# Fitting an antibody to an acidic face of an EVE domain

A protein surface rich in aspartate and glutamate poses a chemical problem. Carboxylates are well solvated, so a binder that covers them must make up for the water it displaces while also fitting the uncharged groups between them. The site considered here was such a surface, on an EVE domain-containing protein from Chlorobiales, and the binder was an antibody Fv.

Target sequence: MNFFLLKTEPDDYNIDALARDGETLWDGVENALALKHLRAVKKGDKCFIYHTGKEKRIVGLAEAVADASNEKDATCQLKFLEKFATPLSLAEMKNIDVFQAFELLRLPRLSVMPVPAAIVQEILKRVR

Starting Fv: VH: EVKLVESGGGLVKPGGSLKLSCAASGFDIILMKTSWVRQTPEKRLEWVATIERGDSEVYSLDSVKGRFTFFRDNARNTLYLQMSSLRSEDTAMYFCSRRSLLNRIHYWGQGTLVTVSS VL: DVLMTQTPLSLPVGLGDQASISCRSSQSLLSSNGKSYLEWYLQKPGQSPKLLIYKVSNRASGVPDRFSGSGSGTDFTLKISRVEAEDLGVYYCFQLTHNHQTFGGGTKLEIK

Backbone model:
């Protein structure tokens, strides 16, 4: 089981919308590296939801209910798991050593990325 | 691959009825909202309705309320538009469409032609 | 309803020319979240409309950078910096800021 991080503009689709919907299809990803990461998502993998724009924070967790499609326009069906009581901001992460290698900080335009186990543990410690 | 295929168009007299279908593939119709859009012979585009995901809440043009009914068949992954009390101004090419979650893509079917004429 | 008025109705151009299409709304398209939900579509004969621009100025998937959108409030513009043959067709603006979504009347881009 692996963890990923998925970015969304909260004014267009946010964690509260995902909670109300229960499930959604995550599509519209175009960047080649983001698509490569999305295609690697397997049933049961977890996805952090990150709000971009002015928020810039990790706000919740979803789960892949099937393997991501391996098509040109890769997609993933996600179900809502959790909205975090204490979102973790990009600004906070920049001041914490374990996050310095995190692709979220290093590749600001990347919208889908894997989250290494050490980083997963640090995120979960701070958002719960 | 996301695809939308409309069917059921044809020639019908004023006051008549017609049922349009939109067969979807590459996604489950319950997961995403979809829309019907029509294009008149004068090439004007009109948004007709949005069918919400989940329990099929529908928001539609006032001019079609009471005459057009929208449903889903989840087992067939197909949207339906039942039209009744048809008028000449309903003559149009009818498209179903769907946006990607992240707003960069708008998927459209090829359309199906409805002609309302004496 | 929000009336969307496009000018010109027809725009003859030479290949390689710059083209500019105006769309004006009867109400502001600025949402409470500070964004405007104004889109541009191109429709070629026998085809479905294709999304070019969303949220005023963002290019949709696969759209060349010669297309640009701008504007605010009630006044919006689509520009094509160097028209190519594949750019010919009818352009529509579309607003979805307001509940009843509405299209402009269209602008036909054609070779003079």
């Amino acid at each position: 089981m692996n963890f990923f991080l998925l970015k969304t503009e909260p004014d267009d689709y946010n964690i509260d919308a995902l909670a109300r919907d229960g499930e959604t299809l995550w599509d519209g990803v175009e960047n080649a590296l983001a698509l490569k990461h999305l295609r690697a998502v397997k049933k049961g993998d977890k996805c952090f939801i990150y709000h971009t724009g002015k928020e810039k924070r990790i706000v919740g967790l979803a789960e892949a209910v099937a393997d991501a499609s391996n098509e040109k326009d890769a997609t993933c069906q996600l179900k809502f798991l959790e909205k975090f009581a204490t979102p973790l901001s990009l600004a906070e992460m920049k001041n914490i050593d374990v996050f310095q290698a995190f692709e979220l900080l290093r590749l600001p335009r990347l919208s889908v990325m894997p989250v290494p186990a050490a980083i997963v543990q640090e995120i979960l410690k701070r958002v719960r | 691959e996301v695809k939308l295929v409309e069917s059921g168009g044809g020639l019908v007299k004023p006051g008549g009825s017609l049922k349009l279908s939109c067969a979807a593939s590459g996604f489950d119709i319950i997961l995403m909202k979809t829309s019907w859009v029509r294009q008149t012979p004068e090439k004007r585009l009109e948004w007709v309705a949005t069918i919400e995901r989940g329990d099929s809440e529908v928001y539609s043009l006032d001019s079609v309320k009471g005459r057009f009914t929208f449903f889903r068949d989840n087992a067939r992954n197909t949207l339906y538009l039942q039209m009744s009390s048809l008028r000449s101004e309903d003559t149009a090419m009818y498209f179903c469409s769907r946006r990607s979650l992240l707003n960069r893509i708008h998927y459209w079917g090829q359309g199906t032609l409805v002609t309302v004429s004496s | 309803d929000v009336l969307m008025t496009q000018t010109p109705l027809s725009l003859p151009v030479g290949l390689g020319d710059q083209a500019s299409i105006s769309c004006r709304s009867s109400q502001s398209l600025l949402s409470s979240n500070g964004k405007s939900y104004l889109e541009w579509y191109l429709q070629k004969p026998g085809q479905s409309p294709k999304l070019l621009i969303y949220k005023v100025s963002n290019r949709a998937s696969g759209v060349p950078d010669r297309f640009s959108g701008s504007g605010s409030g009630t006044d919006f513009t689509l520009k094509i910096s160097r028209v190519e043959a594949e750019d010919l067709g009818v352009y529509y603006c579309f607003q979805l800021t307001h509940n009843h979504q509405t299209f402009g009347g269209g602008t036909k881009l054609e070779i003079k």

The structures and all effects on binding described here were predicted by computation, and none was measured. Antibody residues carry H: for the heavy chain or L: for the light chain and are numbered sequentially along each, while unprefixed residues belong to the target. Each mutant was made from and compared with the template, the best design up to that point.

In the starting model, CDR-H1 and CDR-H2 faced the stretch from helical Asp21 into the strand at Glu23 to Trp26. CDR-H3 lay against the following loop and reached Asp12 and Tyr13, while the light chain met Glu9, Asp11, Asp12 and Glu30.

## H:Ser100 to His and H:Ile105 to Val

The modelled interface deteriorated sharply with these CDR-H3 changes, and no reliable complex emerged. In the template, H:Ser100 had rested against Asp27 and H:Ile105 had only grazed Gly28. An imidazole ring may have been too bulky for the serine's place, although the valine's share could not be separated.

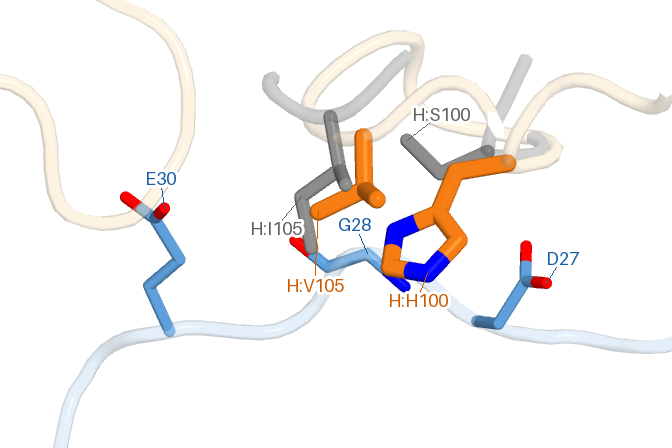
H:Ser100 to His and H:Ile105 to Val near Asp27, Gly28 and Glu30, with old side chains in gray, new ones in orange and target residues in blue. These views use one predicted model apiece and draw its polar contacts as dashes; the text counts only contacts that most of the models share.

## H:Arg53 to Ser and H:Ile105 to Asn

This pair caused a large deterioration, leaving the predicted placement of the antibody uncertain. H:Arg53 in CDR-H2 had packed against Asp21, formed a salt bridge with it and hydrogen-bonded to Thr24. Serine has neither that reach nor that charge, which plausibly mattered more than the faint contact of H:Ile105.

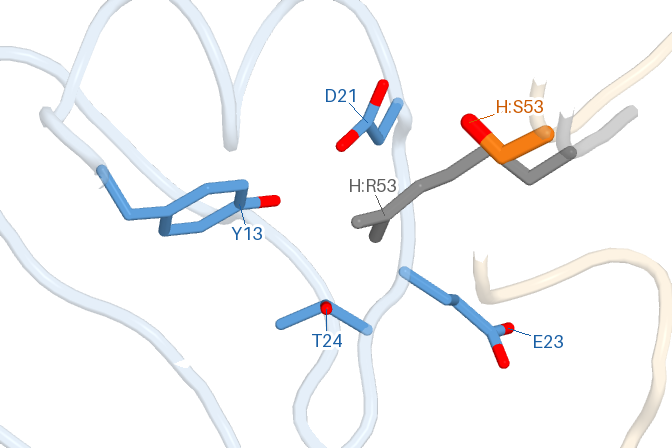
H:Arg53 to Ser, shown with Tyr13, Asp21, Glu23 and Thr24.

## H:Ser100 to Thr and H:Leu101 to Gln

The modelled interface deteriorated. Threonine extended the packing from Asp27 to Gly28. Glutamine kept the leucine's contact with Tyr13 and its backbone hydrogen bond to Asp27, but lost Trp26. It also hydrogen-bonded to Thr24, while H:Arg53 ceased to. Exchanging nonpolar packing for a bond the template already supplied may have been a poor trade.

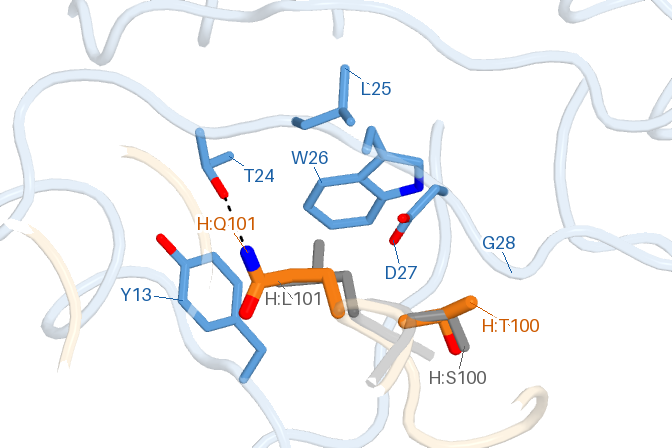
H:Ser100 to Thr and H:Leu101 to Gln, with Tyr13, Thr24, Trp26, Asp27 and Gly28.

## H:Arg98 to Tyr and H:Leu101 to Phe

Introducing these aromatic residues into CDR-H3 made the modelled interface much worse, with no dependable binding geometry. Tyrosine could not supply the salt bridge that H:Arg98 had made with Asp27. Phenylalanine may also have crowded the space that leucine had filled against Tyr13 and Trp26.

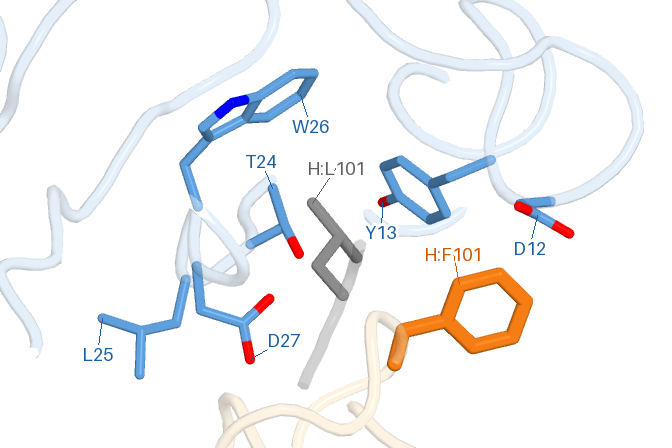
H:Leu101 to Phe, shown with Tyr13, Trp26 and Asp27.

## H:Phe27 to Val, H:Leu31 to Phe and H:Ser100 to Asn

A severe deterioration followed, and the modelled complex could not be trusted. In CDR-H1, H:Phe27 had brushed Leu25, and H:Leu31 had packed against Glu23 and Gln77. The mutant altered the shape of both while enlarging the residue beside Asp27, so any of these changes could have spoiled the fit.

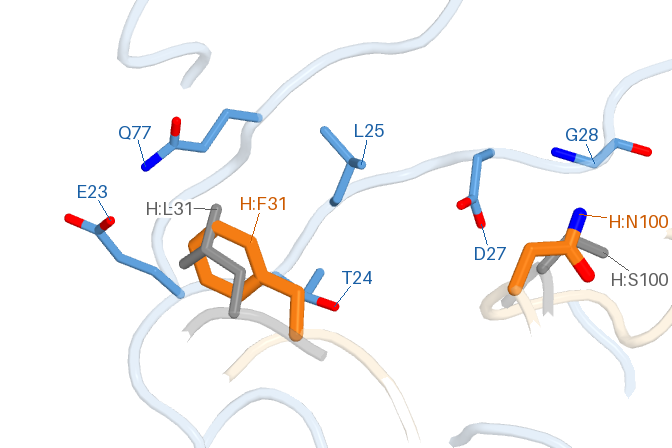
H:Leu31 to Phe and H:Ser100 to Asn, with Glu23, Asp27 and Gln77.

## H:Met32 to Leu, H:Ser100 to Thr and H:Leu101 to His

Here the modelled interface deteriorated, though the contacts did not explain why. Leucine packed on Leu25 as methionine had, and threonine again touched Asp27 and Gly28. Histidine retained Tyr13, Trp26 and the backbone bond to Asp27. Keeping the same neighbours evidently did not guarantee an equally good fit.

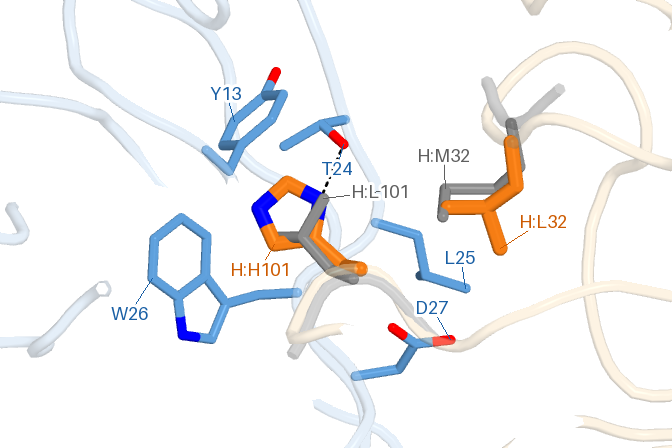
H:Met32 to Leu and H:Leu101 to His, with Tyr13, Leu25, Trp26 and Asp27.

## H:Phe27 to His and H:Leu31 to Pro

These CDR-H1 changes greatly worsened the modelled interface. Histidine only skimmed Leu25 and Thr75, and proline held no lasting contact where leucine had covered Glu23 and Gln77. H:Ile30 moved against Glu23 and Thr24, and H:Tyr107 bonded to Asp27, but these gains apparently did not compensate. Proline's constrained backbone may have reshaped the loop.

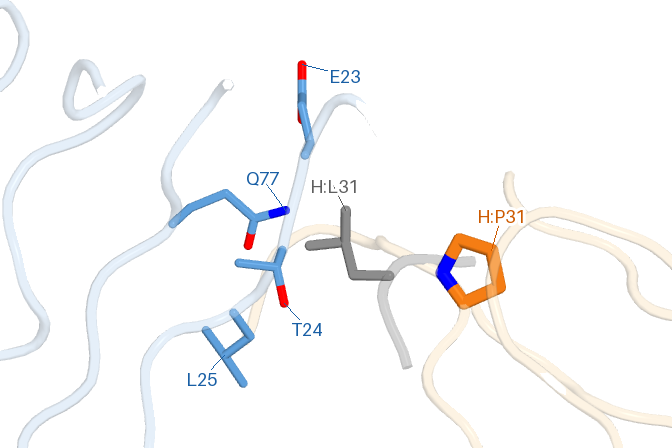
H:Leu31 to Pro, shown with Glu23, Thr24, Leu25 and Gln77.

## H:Met32 to Arg and H:Arg98 to Leu

The modelled interface deteriorated badly. H:Leu98 made no stable contact, and H:Arg32 took over the salt bridge to Asp27, hydrogen-bonding to the backbone of Leu25 where methionine had packed on that residue. Elsewhere, H:Leu31 left Gln77 and gained Asp21, and framework residue H:Glu1 lost its backbone bond to Glu71. Supplying the charge from another loop seems to have shifted the whole fit.

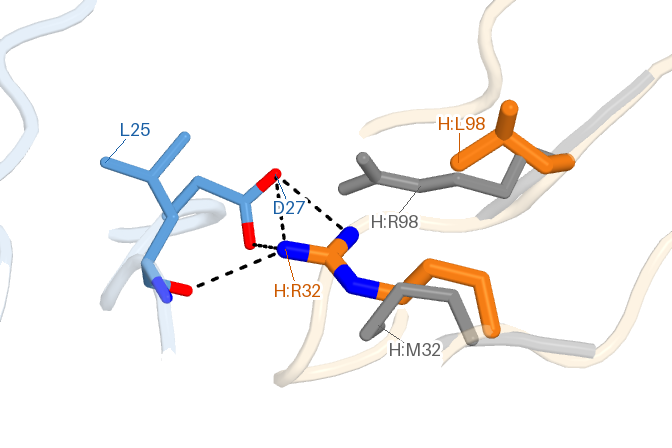
H:Met32 to Arg and H:Arg98 to Leu near Leu25 and Asp27, with the old binder laid onto the new pose.

## H:Leu102 to Asn and H:Asn103 to Leu

Swapping these CDR-H3 neighbours improved the modelled interface, and the mutant became the template. H:Asn102 kept the packing on Gly28 and added a hydrogen bond to its backbone. H:Leu103 packed against Asp12 in place of the former hydrogen bond. Glycine leaves its backbone accessible, which probably suited an amide, though neither change was tested alone.

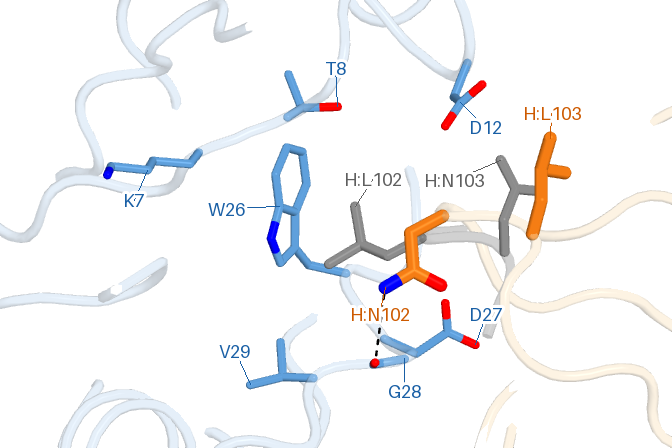
H:Leu102 to Asn and H:Asn103 to Leu, with Asp12, Asp27, Gly28 and Val29.

## H:Phe27 to Pro, H:Ser100 to Asp and H:Leu101 to His

Together these produced a large deterioration of the modelled interface. Proline packed on Leu25 and histidine kept the leucine's partners, but H:Asp100 placed a negative charge close to Asp27. H:Asn102 left Gly28 for Thr8, and H:Arg53 lost its salt bridge to Asp21. Repulsion between the carboxylates was a likely contributor, despite new light-chain bonds to Glu9 and Asp12.

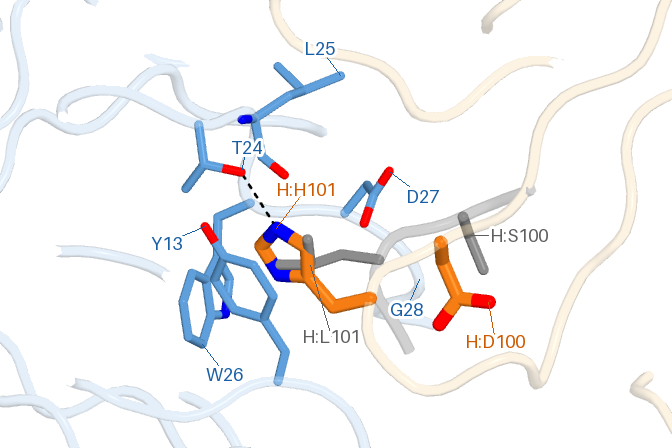
H:Ser100 to Asp and H:Leu101 to His, with Tyr13, Trp26, Asp27 and Gly28.

## H:Asp28 to Pro and L:Asn33 to Ser

The modelled interface improved, and both changes were carried forward. Direct contacts explained little: neither residue at H:28 engaged the target steadily, and serine in CDR-L1 merely brushed Asp11, as asparagine had in the template. L:Lys55 did gain packing on Asp12. Removing a negative charge near an acidic target, or stiffening CDR-H1, might have helped.

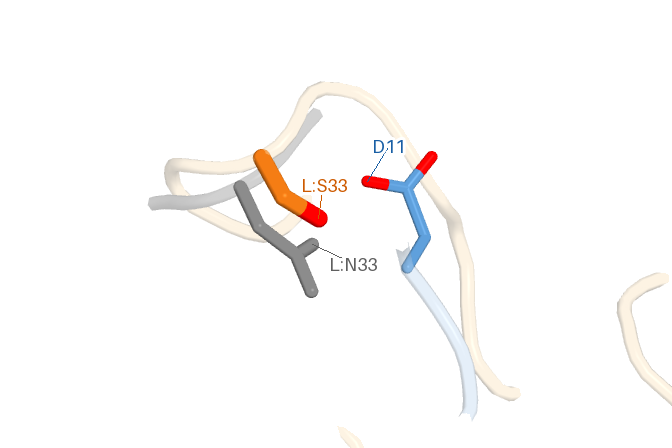
L:Asn33 to Ser, shown beside Asp11.

## L:Tyr37 to Val and L:Lys55 to Ser

The modelled interface was essentially unchanged, so the template stayed. Valine gave up the tyrosine's hydrogen bond to the Asp11 backbone, and serine gave up the lysine's packing and salt bridge with Asp12. H:Arg104 also lost its bridge to Glu30. L:Ser33 gained a hydrogen bond to Asp11, which may have compensated, or the lost contacts may have contributed little.

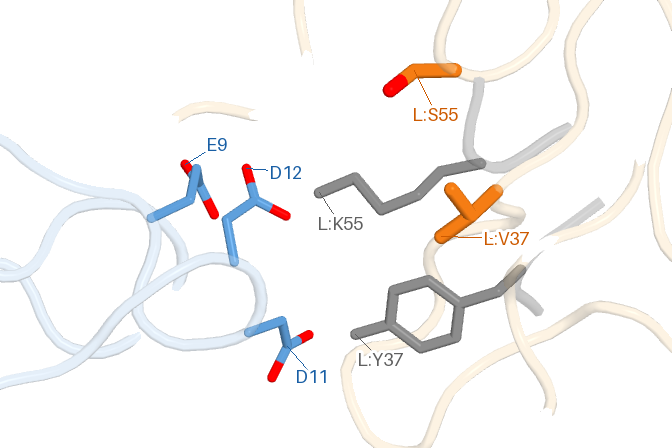
L:Tyr37 to Val and L:Lys55 to Ser, with Glu9, Asp11 and Asp12.

## H:Leu31 to Gln and L:Ser61 to Thr

With this pair, the modelled interface became far poorer. Threonine in CDR-L2 preserved the hydrogen bond to Glu30 and added packing. Glutamine hydrogen-bonded to Glu23 and still touched Thr24, but lost the leucine's packing on Glu23 and Gln77. The earlier phenylalanine and proline mutants had also fared badly, suggesting that leucine's particular shape suited this strand surface.

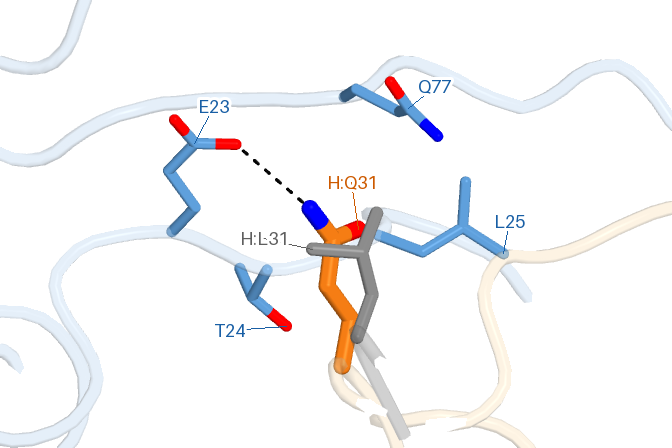
H:Leu31 to Gln, shown with Glu23, Thr24, Leu25 and Gln77.

## H:Arg98 to Ile and H:Arg104 to Gly

The modelled interface deteriorated drastically, and no credible arrangement of the complex was found. These CDR-H3 arginines had formed salt bridges with Asp27 and Glu30, respectively. The Glu30 bridge had disappeared without harm in an earlier mutant, so suspicion fell more on H:Arg98, although glycine could also have loosened the loop.

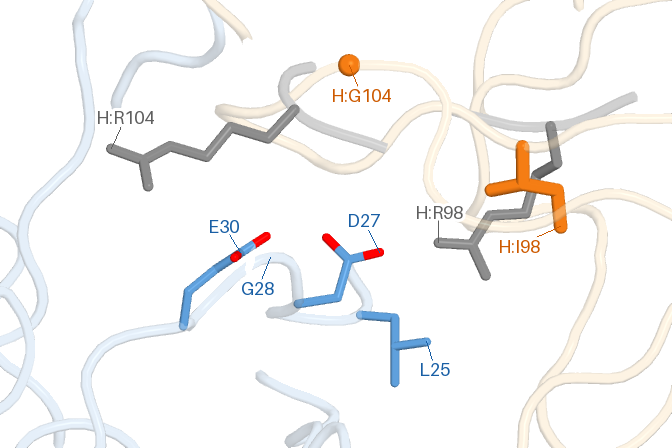
H:Arg98 to Ile and H:Arg104 to Gly, with Asp27, Gly28 and Glu30.

## H:Arg53 to Pro, H:Asn102 to Asp and H:Leu103 to Gly

Deterioration of the modelled interface followed these changes. Proline still packed on Asp21, but the salt bridge and the hydrogen bond to Thr24 were gone. Aspartate, whose side chain normally cannot donate a hydrogen bond, lost the bond to the Gly28 backbone, and glycine no longer packed on Asp12. A new bond from H:Arg104 to Gly28 apparently fell short of replacing them.

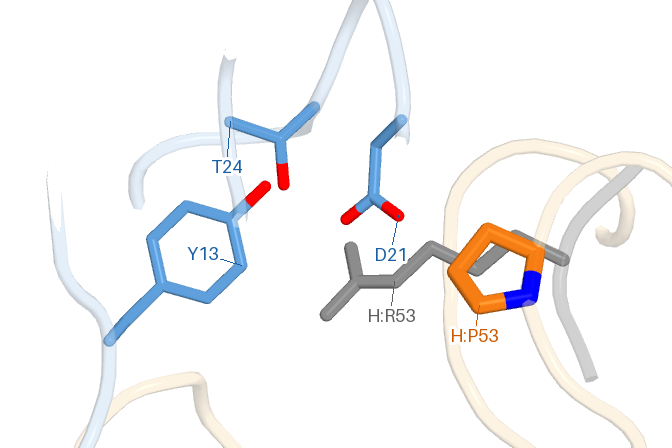
H:Arg53 to Pro, shown with Tyr13, Asp21 and Thr24.

## H:Ile30 to Arg, H:Arg104 to Lys and H:Ile105 to Lys

The modelled interface improved, and this mutant became the template. H:Arg30 formed a salt bridge with Glu23 from a previously unengaged CDR-H1 position. H:Lys105 packed on Gly28, which isoleucine had only grazed, and bridged to Asp73. H:Lys104 lost the bridge to Glu30. Reaching additional carboxylates probably outweighed that loss, though the changes were not separated.

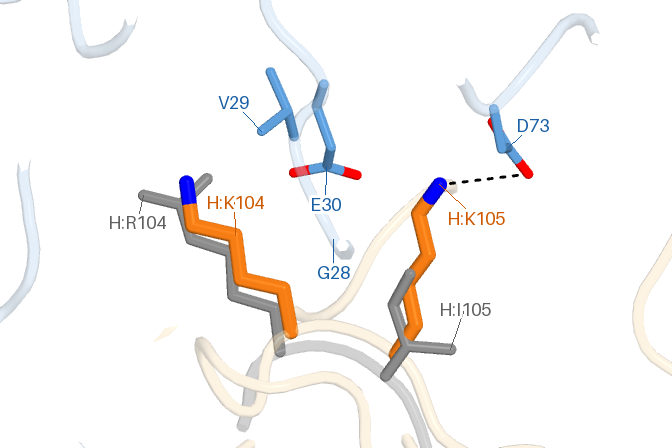
H:Arg104 to Lys and H:Ile105 to Lys, with Gly28, Val29, Glu30 and Asp73.

## The best design and what this target wants

The best design combined H:Pro28, H:Arg30, H:Asn102, H:Leu103, H:Lys104, H:Lys105 and L:Ser33. Its interface was predicted with confidence and was far better than that of the starting model.

Final Fv: VH: EVKLVESGGGLVKPGGSLKLSCAASGFPIRLMKTSWVRQTPEKRLEWVATIERGDSEVYSLDSVKGRFTFFRDNARNTLYLQMSSLRSEDTAMYFCSRRSLNLKKHYWGQGTLVTVSS VL: DVLMTQTPLSLPVGLGDQASISCRSSQSLLSSSGKSYLEWYLQKPGQSPKLLIYKVSNRASGVPDRFSGSGSGTDFTLKISRVEAEDLGVYYCFQLTHNHQTFGGGTKLEIK

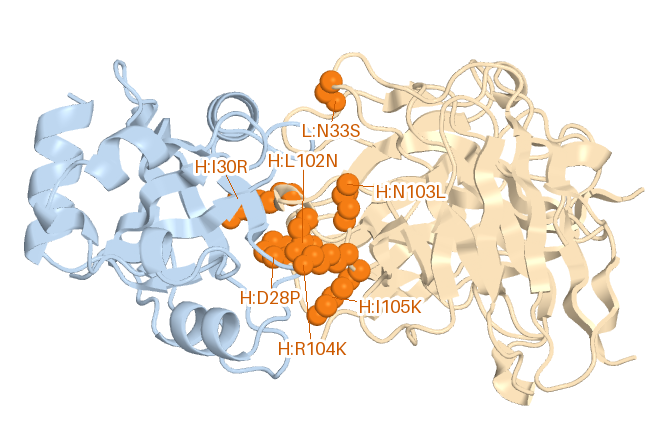
The whole final complex, with the target in pale blue, the binder in pale orange and side chains that differ from the start as orange spheres.

Because changes always came in groups, preferences at single positions remained inferences. The predictions favored long, positive side chains placed to meet particular carboxylates: H:Arg98 at Asp27 and H:Arg53 at Asp21, joined by H:Arg30 at Glu23 and H:Lys105 at Asp73. Between these, they favored aliphatic packing, with H:Leu31 on Glu23 and Gln77, H:Met32 on Leu25, H:Leu101 on Tyr13 and Trp26, and H:Leu103 on Asp12. A small serine at H:100 and a hydrogen-bond donor at H:102 appeared to suit Asp27 and Gly28.

L:Lys35 paired with Glu9 and Asp11 in the final model but was never varied, while L:Tyr37, L:Lys55 and the salt bridge to Glu30 seemed more dispensable. The predictions argued against removing H:Arg98 or H:Arg53, replacing H:Leu31 or H:Leu101 with polar or aromatic residues, enlarging H:Ser100, and placing acidic side chains in CDR-H3 beside Asp27 and Gly28.